# Changing an antibody Fv against a DUF3489 domain-containing protein

The target was a DUF3489 domain-containing protein from Rhodobacterales, possibly a single domain of it: MSKSRQTKIDKVTAMLRRPAGATLEALCKATGWQPHSARAALSTLRKKGAEIERRPSETRGGPSSYHLVAGQEAR

The starting Fv, with VH and VL each numbered sequentially: VH: QVQLVQSGAEVKKPGASVKVSCKAFGYTFTRYELHWVRQAPGQGLEWVGWISPRGRYARYAQKFQGRVTMTRDTSISTAYMELSRLRSDDTAVYYCARESRLDFSGQLDYWGQGTMVTVSS VL: DIQMTQSPSSVSASVGDRVTIACQASQSVYNFLNWYQQRPGKAPQLLIYKASTLQSGVPSRFSGSGSGTDFTLTINSLQPEDFATYYCQQSFTGPYTFGGGTKLEIK

Predicted complex (target, then binder):
């Protein structure tokens, strides 16, 4: 995995810890990735043991947000 | 036009609870997340927690876990923060603040006027 | 948790001066760095978000720069209303954290 890709995955991981988590759109904007690449990064993180919760939008038709569950962060 | 109006000052004894309200005007209340931030006299700003747009989820700073509860009543566009087992070092101004939806950047674009909570014996 | 360090803690300056306030994060926050102004007895107000984007209605004498760990708020040609306390805040990851503040006083 290239350093640039790993740096973007680290950025994603940190954004999943924001109080509101992150939507796929927010992750794409932050990384420059297409949606399928952001989804792949979430899958990769889960395979490495990250507990990522998907929460449905509280607005009908709105996007889901993704959250790193407390206690699964580095350190 | 956007405005957050908070409940009035409170004086409490140690061990009591306080519930601060924050009423929203001029925007769609259920589309925005809210944060609570406090400031002890002469001190800086300290993040207390966050509540989701319709109140299904909340997150609290570790030091407040187990003592703080944040709720929302969407029928009256009002958010609440309740802090229990008060101590003298909980004396502070408590602010509600709206998180902007711009650029997914997490900035707090509108703040309530603050509510002074004084805890003394 | 990401620690935010502001310097100086206070600064004295005159109307018309240029003032620079520094903010350092304990790890990269990229451009997820916001600045707030708090006048005495008032709530904080958003000045700058995304490190360098001025909030609507903020005068152009305010500017922000930096990315990663080192950030700067600059006020060109201070006005009387600029004497206040300034806070940086990271919104990159939870919990959101604030700098300790910089109090700007009239000389």
């Amino acid at each position: 995995m290239s350093k640039s890709r790993q740096t973007k995955i680290d950025k994603v991981t940190a954004m999943l810890r924001r109080p509101a988590g992150a939507t796929l759109e927010a992750l794409c904007k932050a990384t420059g990735w297409q949606p399928h690449s952001a989804r792949a990064a979430l899958s990769t993180l889960r395979k490495k043991g990250a507990e990522i919760e998907r929460r449905p939008s509280e607005t009908r038709g709105g996007p889901s947000s993704y959250h790193l569950v407390a206690g699964q962060e580095a350190r | 036009q956007v405005q957050l109006v908070q409940s009035g000052a409170e004086v409490k004894k140690p061990g009591a609870s306080v519930k601060v309200s924050c009423k929203a005007f001029g925007y769609t209340f259920t589309r925005y997340e809210l944060h609570w931030v406090r400031q002890a006299p002469g001190q800086g700003l300290e993040w207390v927690g966050w509540i989701s747009p319709r109140g299904r989820y909340a997150r609290y700073a570790q030091k407040f876990q187990g003592r703080v509860t944040m709720t929302r009543d969407t029928s009256i566009s009002t958010a609440y923060m309740e802090l229990s087992r008060l101590r003298s070092d909980d004396t502070a101004v408590y602010y509600c603040a709206r998180e902007s939806r711009l650029d997914f950047s997490g900035q707090l674009d509108y703040w309530g006027q603050g509510t002074m909570v004084t805890v003394s014996s | 948790d990401i620690q935010m360090t502001q310097s100086p803690s206070s600064v004295s300056a005159s109307v018309g001066d240029r003032v620079t306030i520094a903010c350092q994060a304990s790890q990269s926050v990229y451009n997820f760095l916001n600045w707030y102004q708090q006048r005495p007895g008032k709530a904080p107000q958003l000045l700058i978000y995304k490190a360098s984007t001025l909030q609507s209605g903020v005068p152009s004498r305010f500017s922000g720069s930096g990315s990663g760990t080192d950030f700067t708020l600059t006020i060109n040609s201070l006005q009387p209303e600029d004497f206040a306390t300034y806070y940086c805040q990271q919104s990159f990851t939870g919990p959101y954290t604030f700098g300790g503040g910089t109090k700007l006083e009239i000389k």

All structures and binding changes described here were computed predictions, not laboratory measurements.

## VL Thr93→Tyr

VL Thr93→Tyr was predicted to leave binding about where it started. In CDR-L3, threonine had rested against target Ala14 and hydrogen-bonded to its backbone. With tyrosine, the Fv docked differently, placing the ring against target Gly61, Gly62 and Pro63. This brought no clear advantage, so the starting design remained the running best.

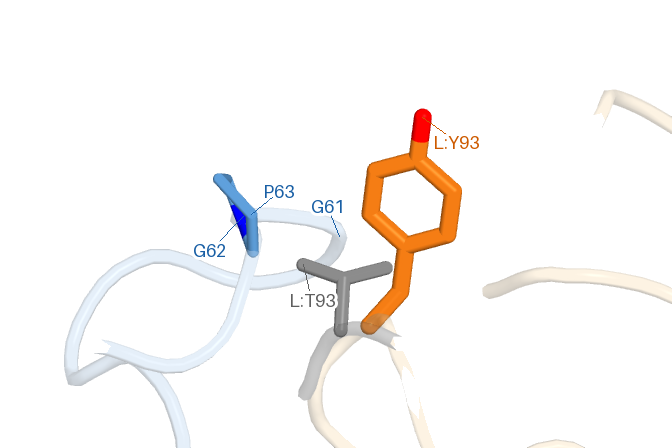
VL Thr93→Tyr with the old binder laid onto the new pose, showing the old side chain in gray, the new in orange and target Gly61, Gly62 and Pro63 in blue. Dashes in these pictures mark polar contacts in a single prediction; the description keeps to bonds found in a majority of the models.

## VH Trp50→Phe and Ser52→His

The candidate bearing VH Trp50→Phe and Ser52→His was expected to bind far worse than the running best. In CDR-H2, tryptophan had covered target Pro19 and Ala20, while serine hydrogen-bonded to target Glu58. No reliable complex emerged, so neither the smaller ring nor the bulkier histidine could be singled out. Both were dropped.

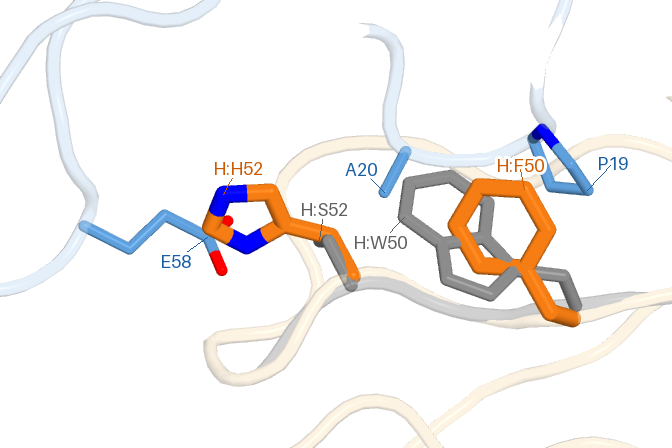
VH Trp50→Phe and Ser52→His laid onto the earlier pose, with target Pro19, Ala20 and Glu58.

## VL Phe92→Pro

Predicted affinity following VL Phe92→Pro turned out much higher. The CDR-L3 phenylalanine had lain against Lys11, Ala14 and Met15 on a target helix. Proline instead formed a main-chain hydrogen bond with the backbone of target Met15. Elsewhere, VL Phe32 reached target Lys11, and the VH Gly55 backbone bonded to target Glu58. Removing the large ring may have let the Fv settle better. This candidate became the running best.

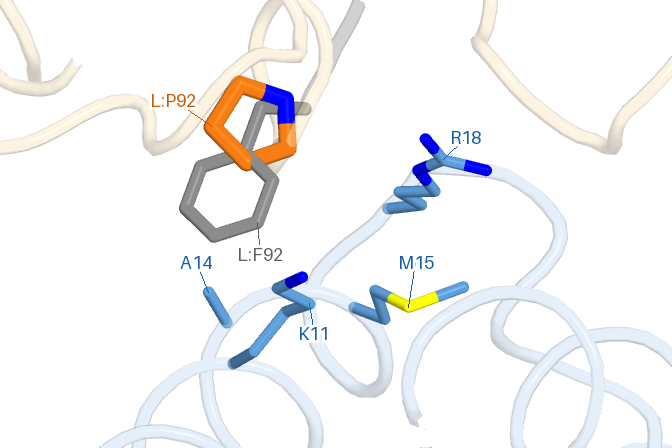
VL Phe92→Pro with target Lys11, Ala14, Met15 and Arg18.

## VH Gly55→Tyr

In the VH Gly55→Tyr candidate, modelled binding was greatly diminished. The backbone of this CDR-H2 glycine had bonded to target Glu58, but with tyrosine the Fv could not be placed confidently. Glycine permits tight turns and takes little room, either of which may have mattered. It was retained.

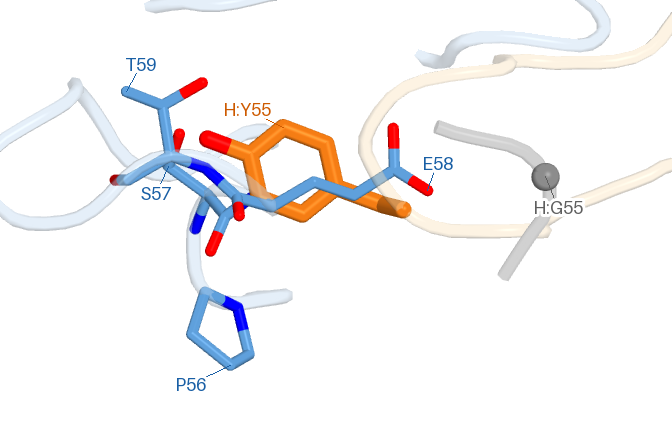
VH Gly55→Tyr laid onto the earlier pose, with target Pro56 through Thr59.

## VH Ser52→Pro and Gly55→Arg

For VH Ser52→Pro with Gly55→Arg, the computed effect on binding was strongly unfavorable. Both original residues had hydrogen-bonded to target Glu58. Although arginine can pair with glutamate, no dependable pose formed, and the candidate was discarded.

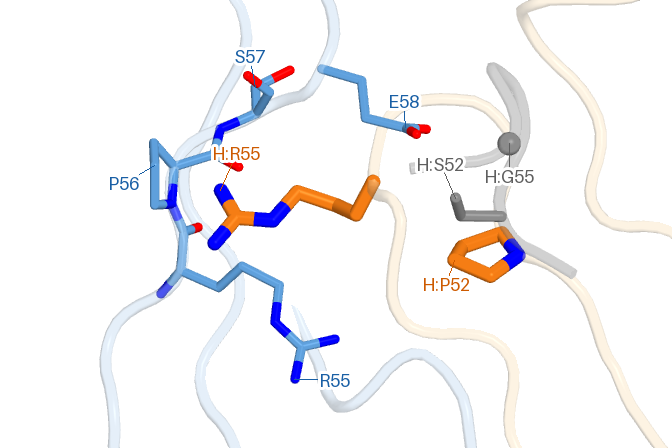
VH Ser52→Pro and Gly55→Arg laid onto the earlier pose, with target Arg55 through Glu58.

## VH Ser52→Pro

Computationally, the Fv carrying only VH Ser52→Pro bound less well than the running best. Lacking a hydroxyl, proline touched target Glu58 without serine's hydrogen bond. VH Tyr57 lost target Arg55 and VH Asp103 lost target Lys29, although the VL Pro92 backbone gained a bond to target Arg18. The setback was smaller than the previous pair's, suggesting that arginine had added harm there. Serine stayed.

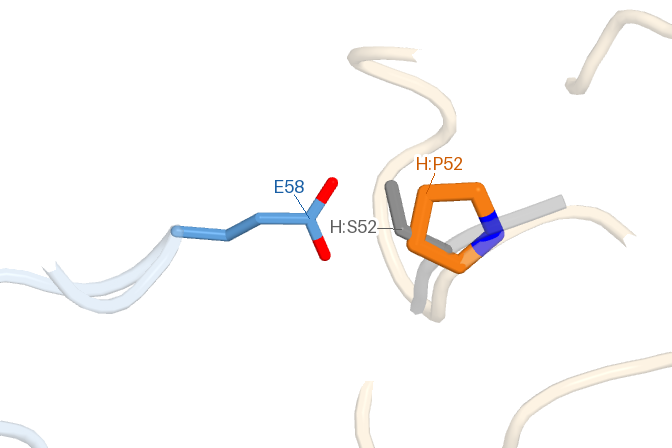
VH Ser52→Pro with target Glu58.

## VH Ser52→Thr

What VH Ser52→Thr did to predicted binding was weaken it sharply. The bond to target Glu58 disappeared in a different pose, where threonine only grazed target Arg54 and Pro56. Threonine keeps a hydroxyl, so its extra methyl group may have been hard to accommodate. The change was dropped.

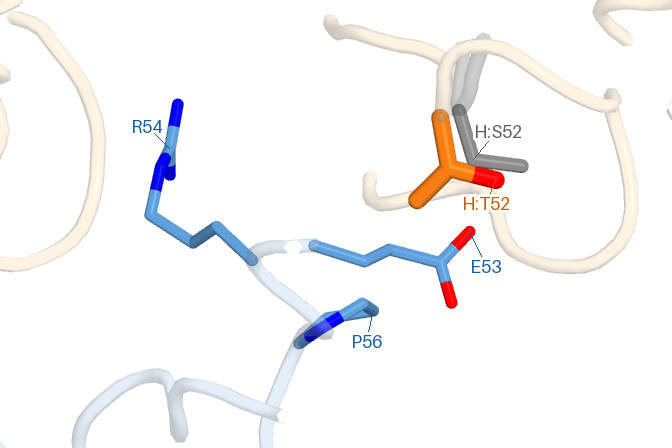
VH Ser52→Thr with the old binder laid onto the new pose, beside target Glu53, Arg54 and Pro56.

## VH Ser105→Asp and VL Pro92→Val

The Fv bearing VH Ser105→Asp and VL Pro92→Val was predicted to hold the target about as well as the running best. In CDR-H3, aspartate merely brushed target Arg18, as serine had, forming no salt bridge. Valine lost proline's backbone bond and lightly touched target Ala14, Met15 and Arg18. Neither change was carried forward.

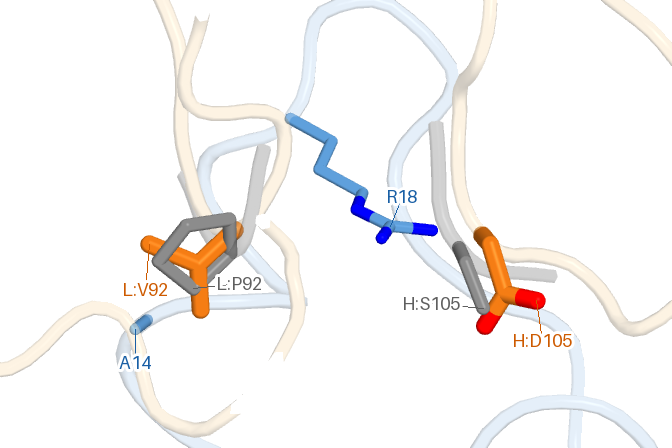
VH Ser105→Asp and VL Pro92→Val with target Ala14 and Arg18.

## VH Asp103→Glu

Computed affinity after VH Asp103→Glu came out lower. The CDR-H3 aspartate had sat against target Lys29 in a salt bridge, whereas glutamate made no lasting contact. VH Arg59 gained a bond to the target Arg17 backbone and no longer lay near the like-charged target Arg55, but this did not compensate. With charge conserved, the extra length probably spoiled the bridge's geometry. Aspartate stayed.

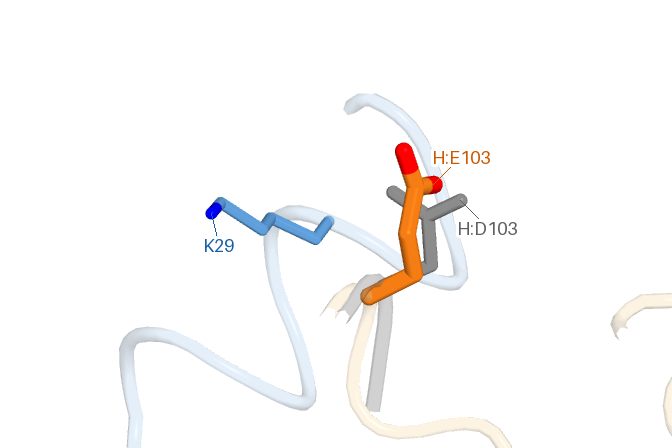
VH Asp103→Glu with target Lys29.

## VH Glu33→Leu and Trp50→Leu

With VH Glu33→Leu and Trp50→Leu, predicted binding was severely reduced. The CDR-H1 glutamate had only skimmed target Ala20, while tryptophan covered target Pro19 and Ala20. The candidate gave no trustworthy pose and was set aside. Broad aromatic faces suit proline rings, but tryptophan's removal was again confounded by a second change.

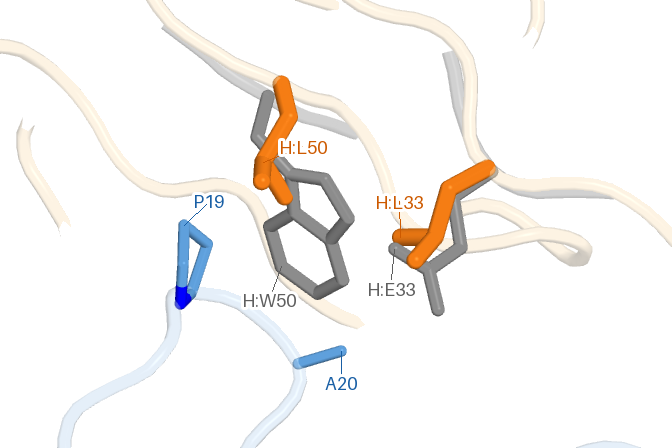
VH Glu33→Leu and Trp50→Leu laid onto the earlier pose, with target Pro19 and Ala20.

## VL Thr93→Asp

The modelled effect of VL Thr93→Asp on binding was roughly neutral. Threonine's contacts with target Ala14 gave way to another docking arrangement, in which aspartate formed a salt bridge with target Arg39, touched target Pro63 and hydrogen-bonded to target Ser64 and Tyr66. Attractive contacts at one residue did not add up to a better complex, and threonine stayed.

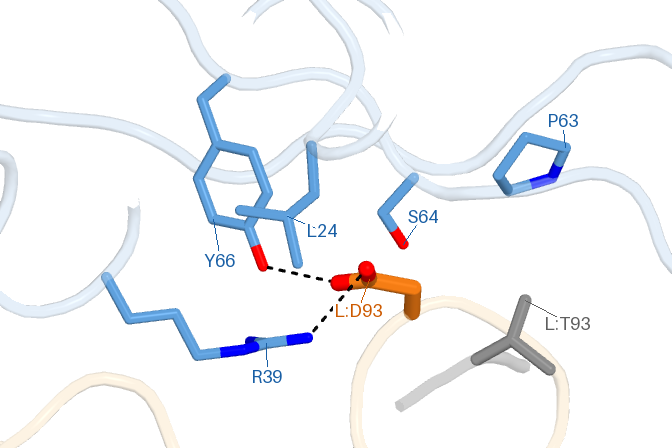
VL Thr93→Asp with the old binder laid onto the new pose, beside target Arg39, Pro63, Ser64 and Tyr66.

## VH Glu33→Asp

Computationally, the candidate carrying VH Glu33→Asp bound more favorably than the running best. Both acids made only glancing contact with target Ala20, and the VH Gly55 backbone bond to target Glu58 was lost. The contacts therefore did not explain the gain. This candidate became the running best, with VL Pro92 retained.

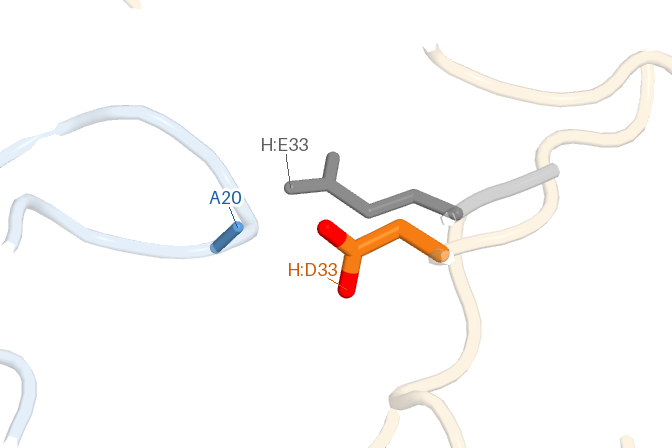
VH Glu33→Asp with target Ala20.

## VH Leu108→Phe and VL Pro92→Leu

Together, VH Leu108→Phe and VL Pro92→Leu strengthened predicted binding. VL Leu92 traded the backbone bond with target Met15 for one to target Arg18, and nestled against the small, nonpolar target Ala14. VL Phe32 and Tyr96 closed onto target Arg18, while VL Tyr30 moved its hydrogen bond from the backbone of target Lys11 to that of Thr7.

Neither residue at VH position 108, in CDR-H3, steadily touched the target, but an indirect contribution could not be excluded. Both changes entered the running best.

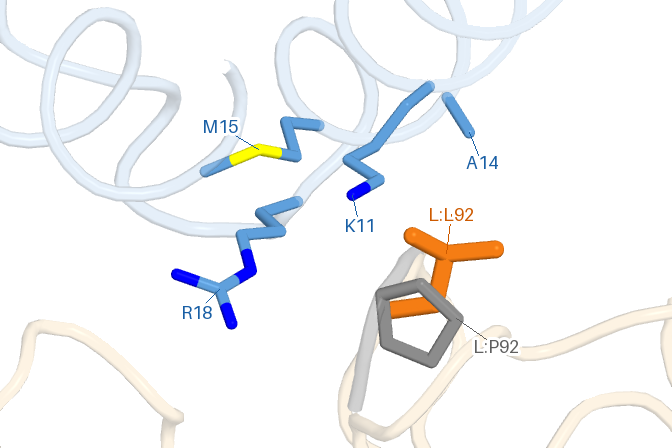
VL Pro92→Leu with target Lys11, Ala14, Met15 and Arg18.

## VH Ser52→Asn

The Fv bearing VH Ser52→Asn was expected to stick far less well than the running best. Asparagine still hydrogen-bonded to target Glu58, but the pose shifted and the backbones of VH Arg54 and Arg56 lost their bonds to that glutamate. The larger side chain apparently kept one bond while disturbing the surrounding network. Serine was kept.

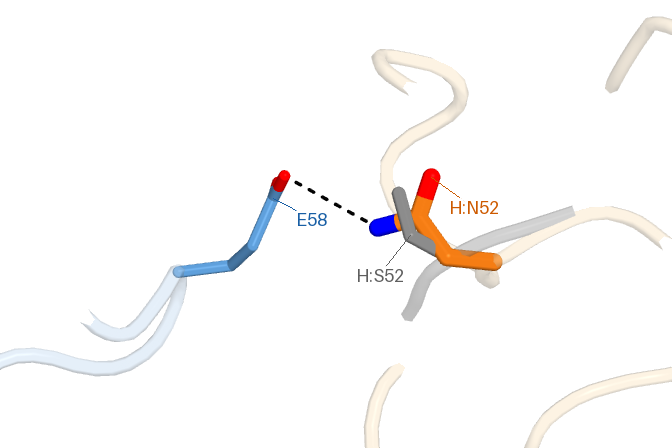
VH Ser52→Asn with target Glu58.

## VL Gly94→Asp

Modelled affinity following VL Gly94→Asp proved much lower. This CDR-L3 glycine had bonded backbone to backbone with target Arg17. Aspartate ended up in a different pose, scarcely meeting target Arg54 and Ser64. Adding a charged side chain may have prevented the close main-chain approach, and the change was rejected.

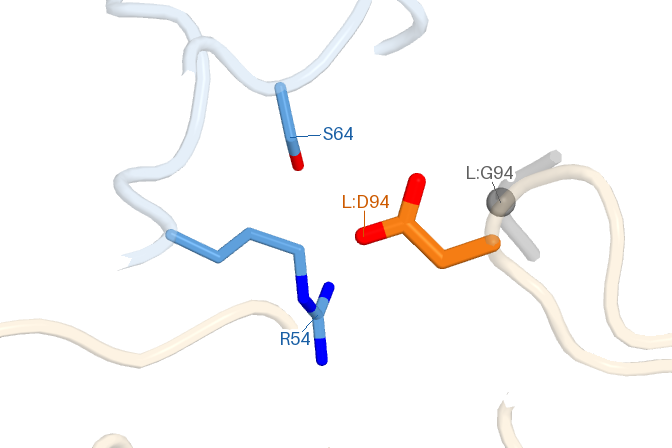
VL Gly94→Asp with the old binder laid onto the new pose, beside target Arg54 and Ser64.

## VH Arg59→Ile

In the VH Arg59→Ile candidate, predicted binding was essentially preserved. The CDR-H2 arginine had bonded to the target Arg17 backbone while lying near the positively charged target Arg55. Isoleucine instead leaned on target Pro19. Nonpolar contact and relief from repulsion may have balanced the lost bond. The running best was unchanged.

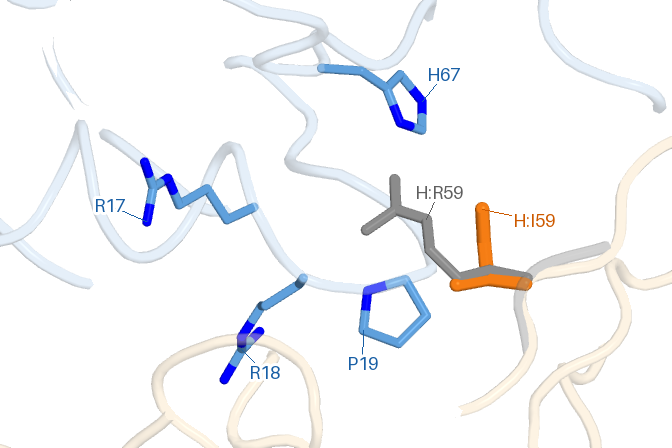
VH Arg59→Ile with target Arg17, Arg18, Pro19 and His67.

## VH Arg56→Tyr and Gly106→Lys

For VH Arg56→Tyr with Gly106→Lys, the predicted effect on binding was highly unfavorable. The CDR-H2 arginine had pressed against target Glu58 and offered it a backbone hydrogen bond, while the CDR-H3 glycine lightly touched target Arg18. Lysine might have repelled that target arginine, but without a credible pose or separate changes, the cause stayed unresolved. Neither was kept.

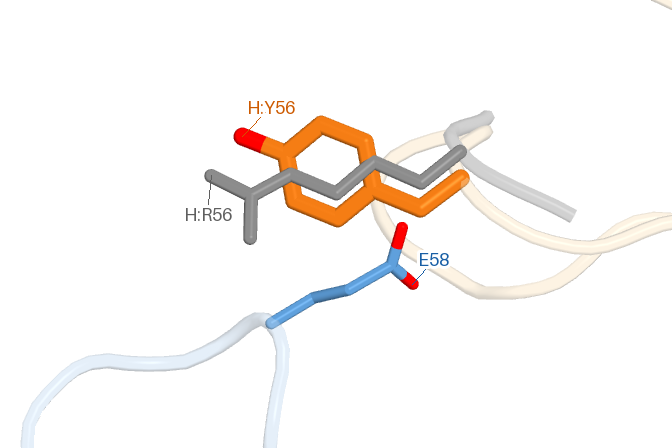
VH Arg56→Tyr laid onto the earlier pose, with target Glu58.

## The design carrying VH Glu33→Asp, VH Leu108→Phe and VL Phe92→Leu

The overall best combined these three changes, reaching VL Leu92 by way of proline. Its interface was confidently modelled, and its predicted binding was far better than the starting design's.

Its sequence was: VH: QVQLVQSGAEVKKPGASVKVSCKAFGYTFTRYDLHWVRQAPGQGLEWVGWISPRGRYARYAQKFQGRVTMTRDTSISTAYMELSRLRSDDTAVYYCARESRLDFSGQFDYWGQGTMVTVSS VL: DIQMTQSPSSVSASVGDRVTIACQASQSVYNFLNWYQQRPGKAPQLLIYKASTLQSGVPSRFSGSGSGTDFTLTINSLQPEDFATYYCQQSLTGPYTFGGGTKLEIK

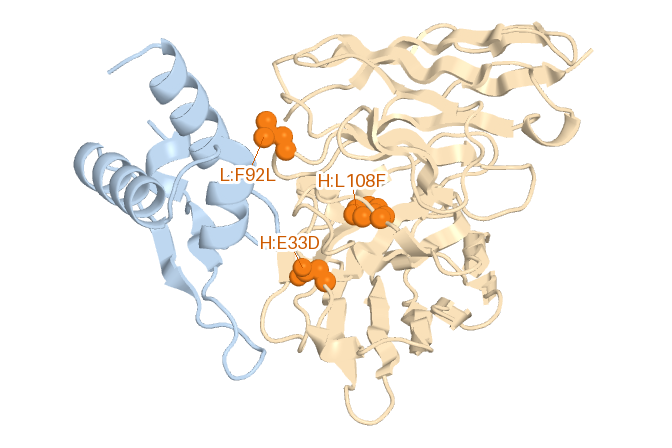
The whole final complex, with the target pale blue, the binder pale orange and the side chains changed from the start as orange spheres.

## What the predictions favored against this target

Along the target's Lys11–Met15 helix and the following loop, the predictions favored a nonaromatic, nonpolar residue at VL position 92: proline, or leucine together with VH Phe108. Aromatic VL Tyr30, Phe32 and Tyr96 supplied the surrounding surface. Target Arg18 was held by backbone bonds from VL Ser91, VL Leu92 and VH Phe104, while VH Trp47 and Trp50 covered target Pro19.

At target Glu58, they favored a small serine at VH position 52, supported by the CDR-H2 backbone. Short acids were preferred at VH position 103, facing target Lys29, and for unclear reasons at VH position 33. VH position 59 tolerated isoleucine, whereas replacing VL Thr93 altered the pose without benefit.

The predictions argued against replacing VH Ser52, even conservatively, lengthening VH Asp103, or putting bulk at VH Gly55 or charge at VL Gly94. Replacing VH Trp50, Arg56 or Gly106 also looked risky, although that evidence came only from paired changes.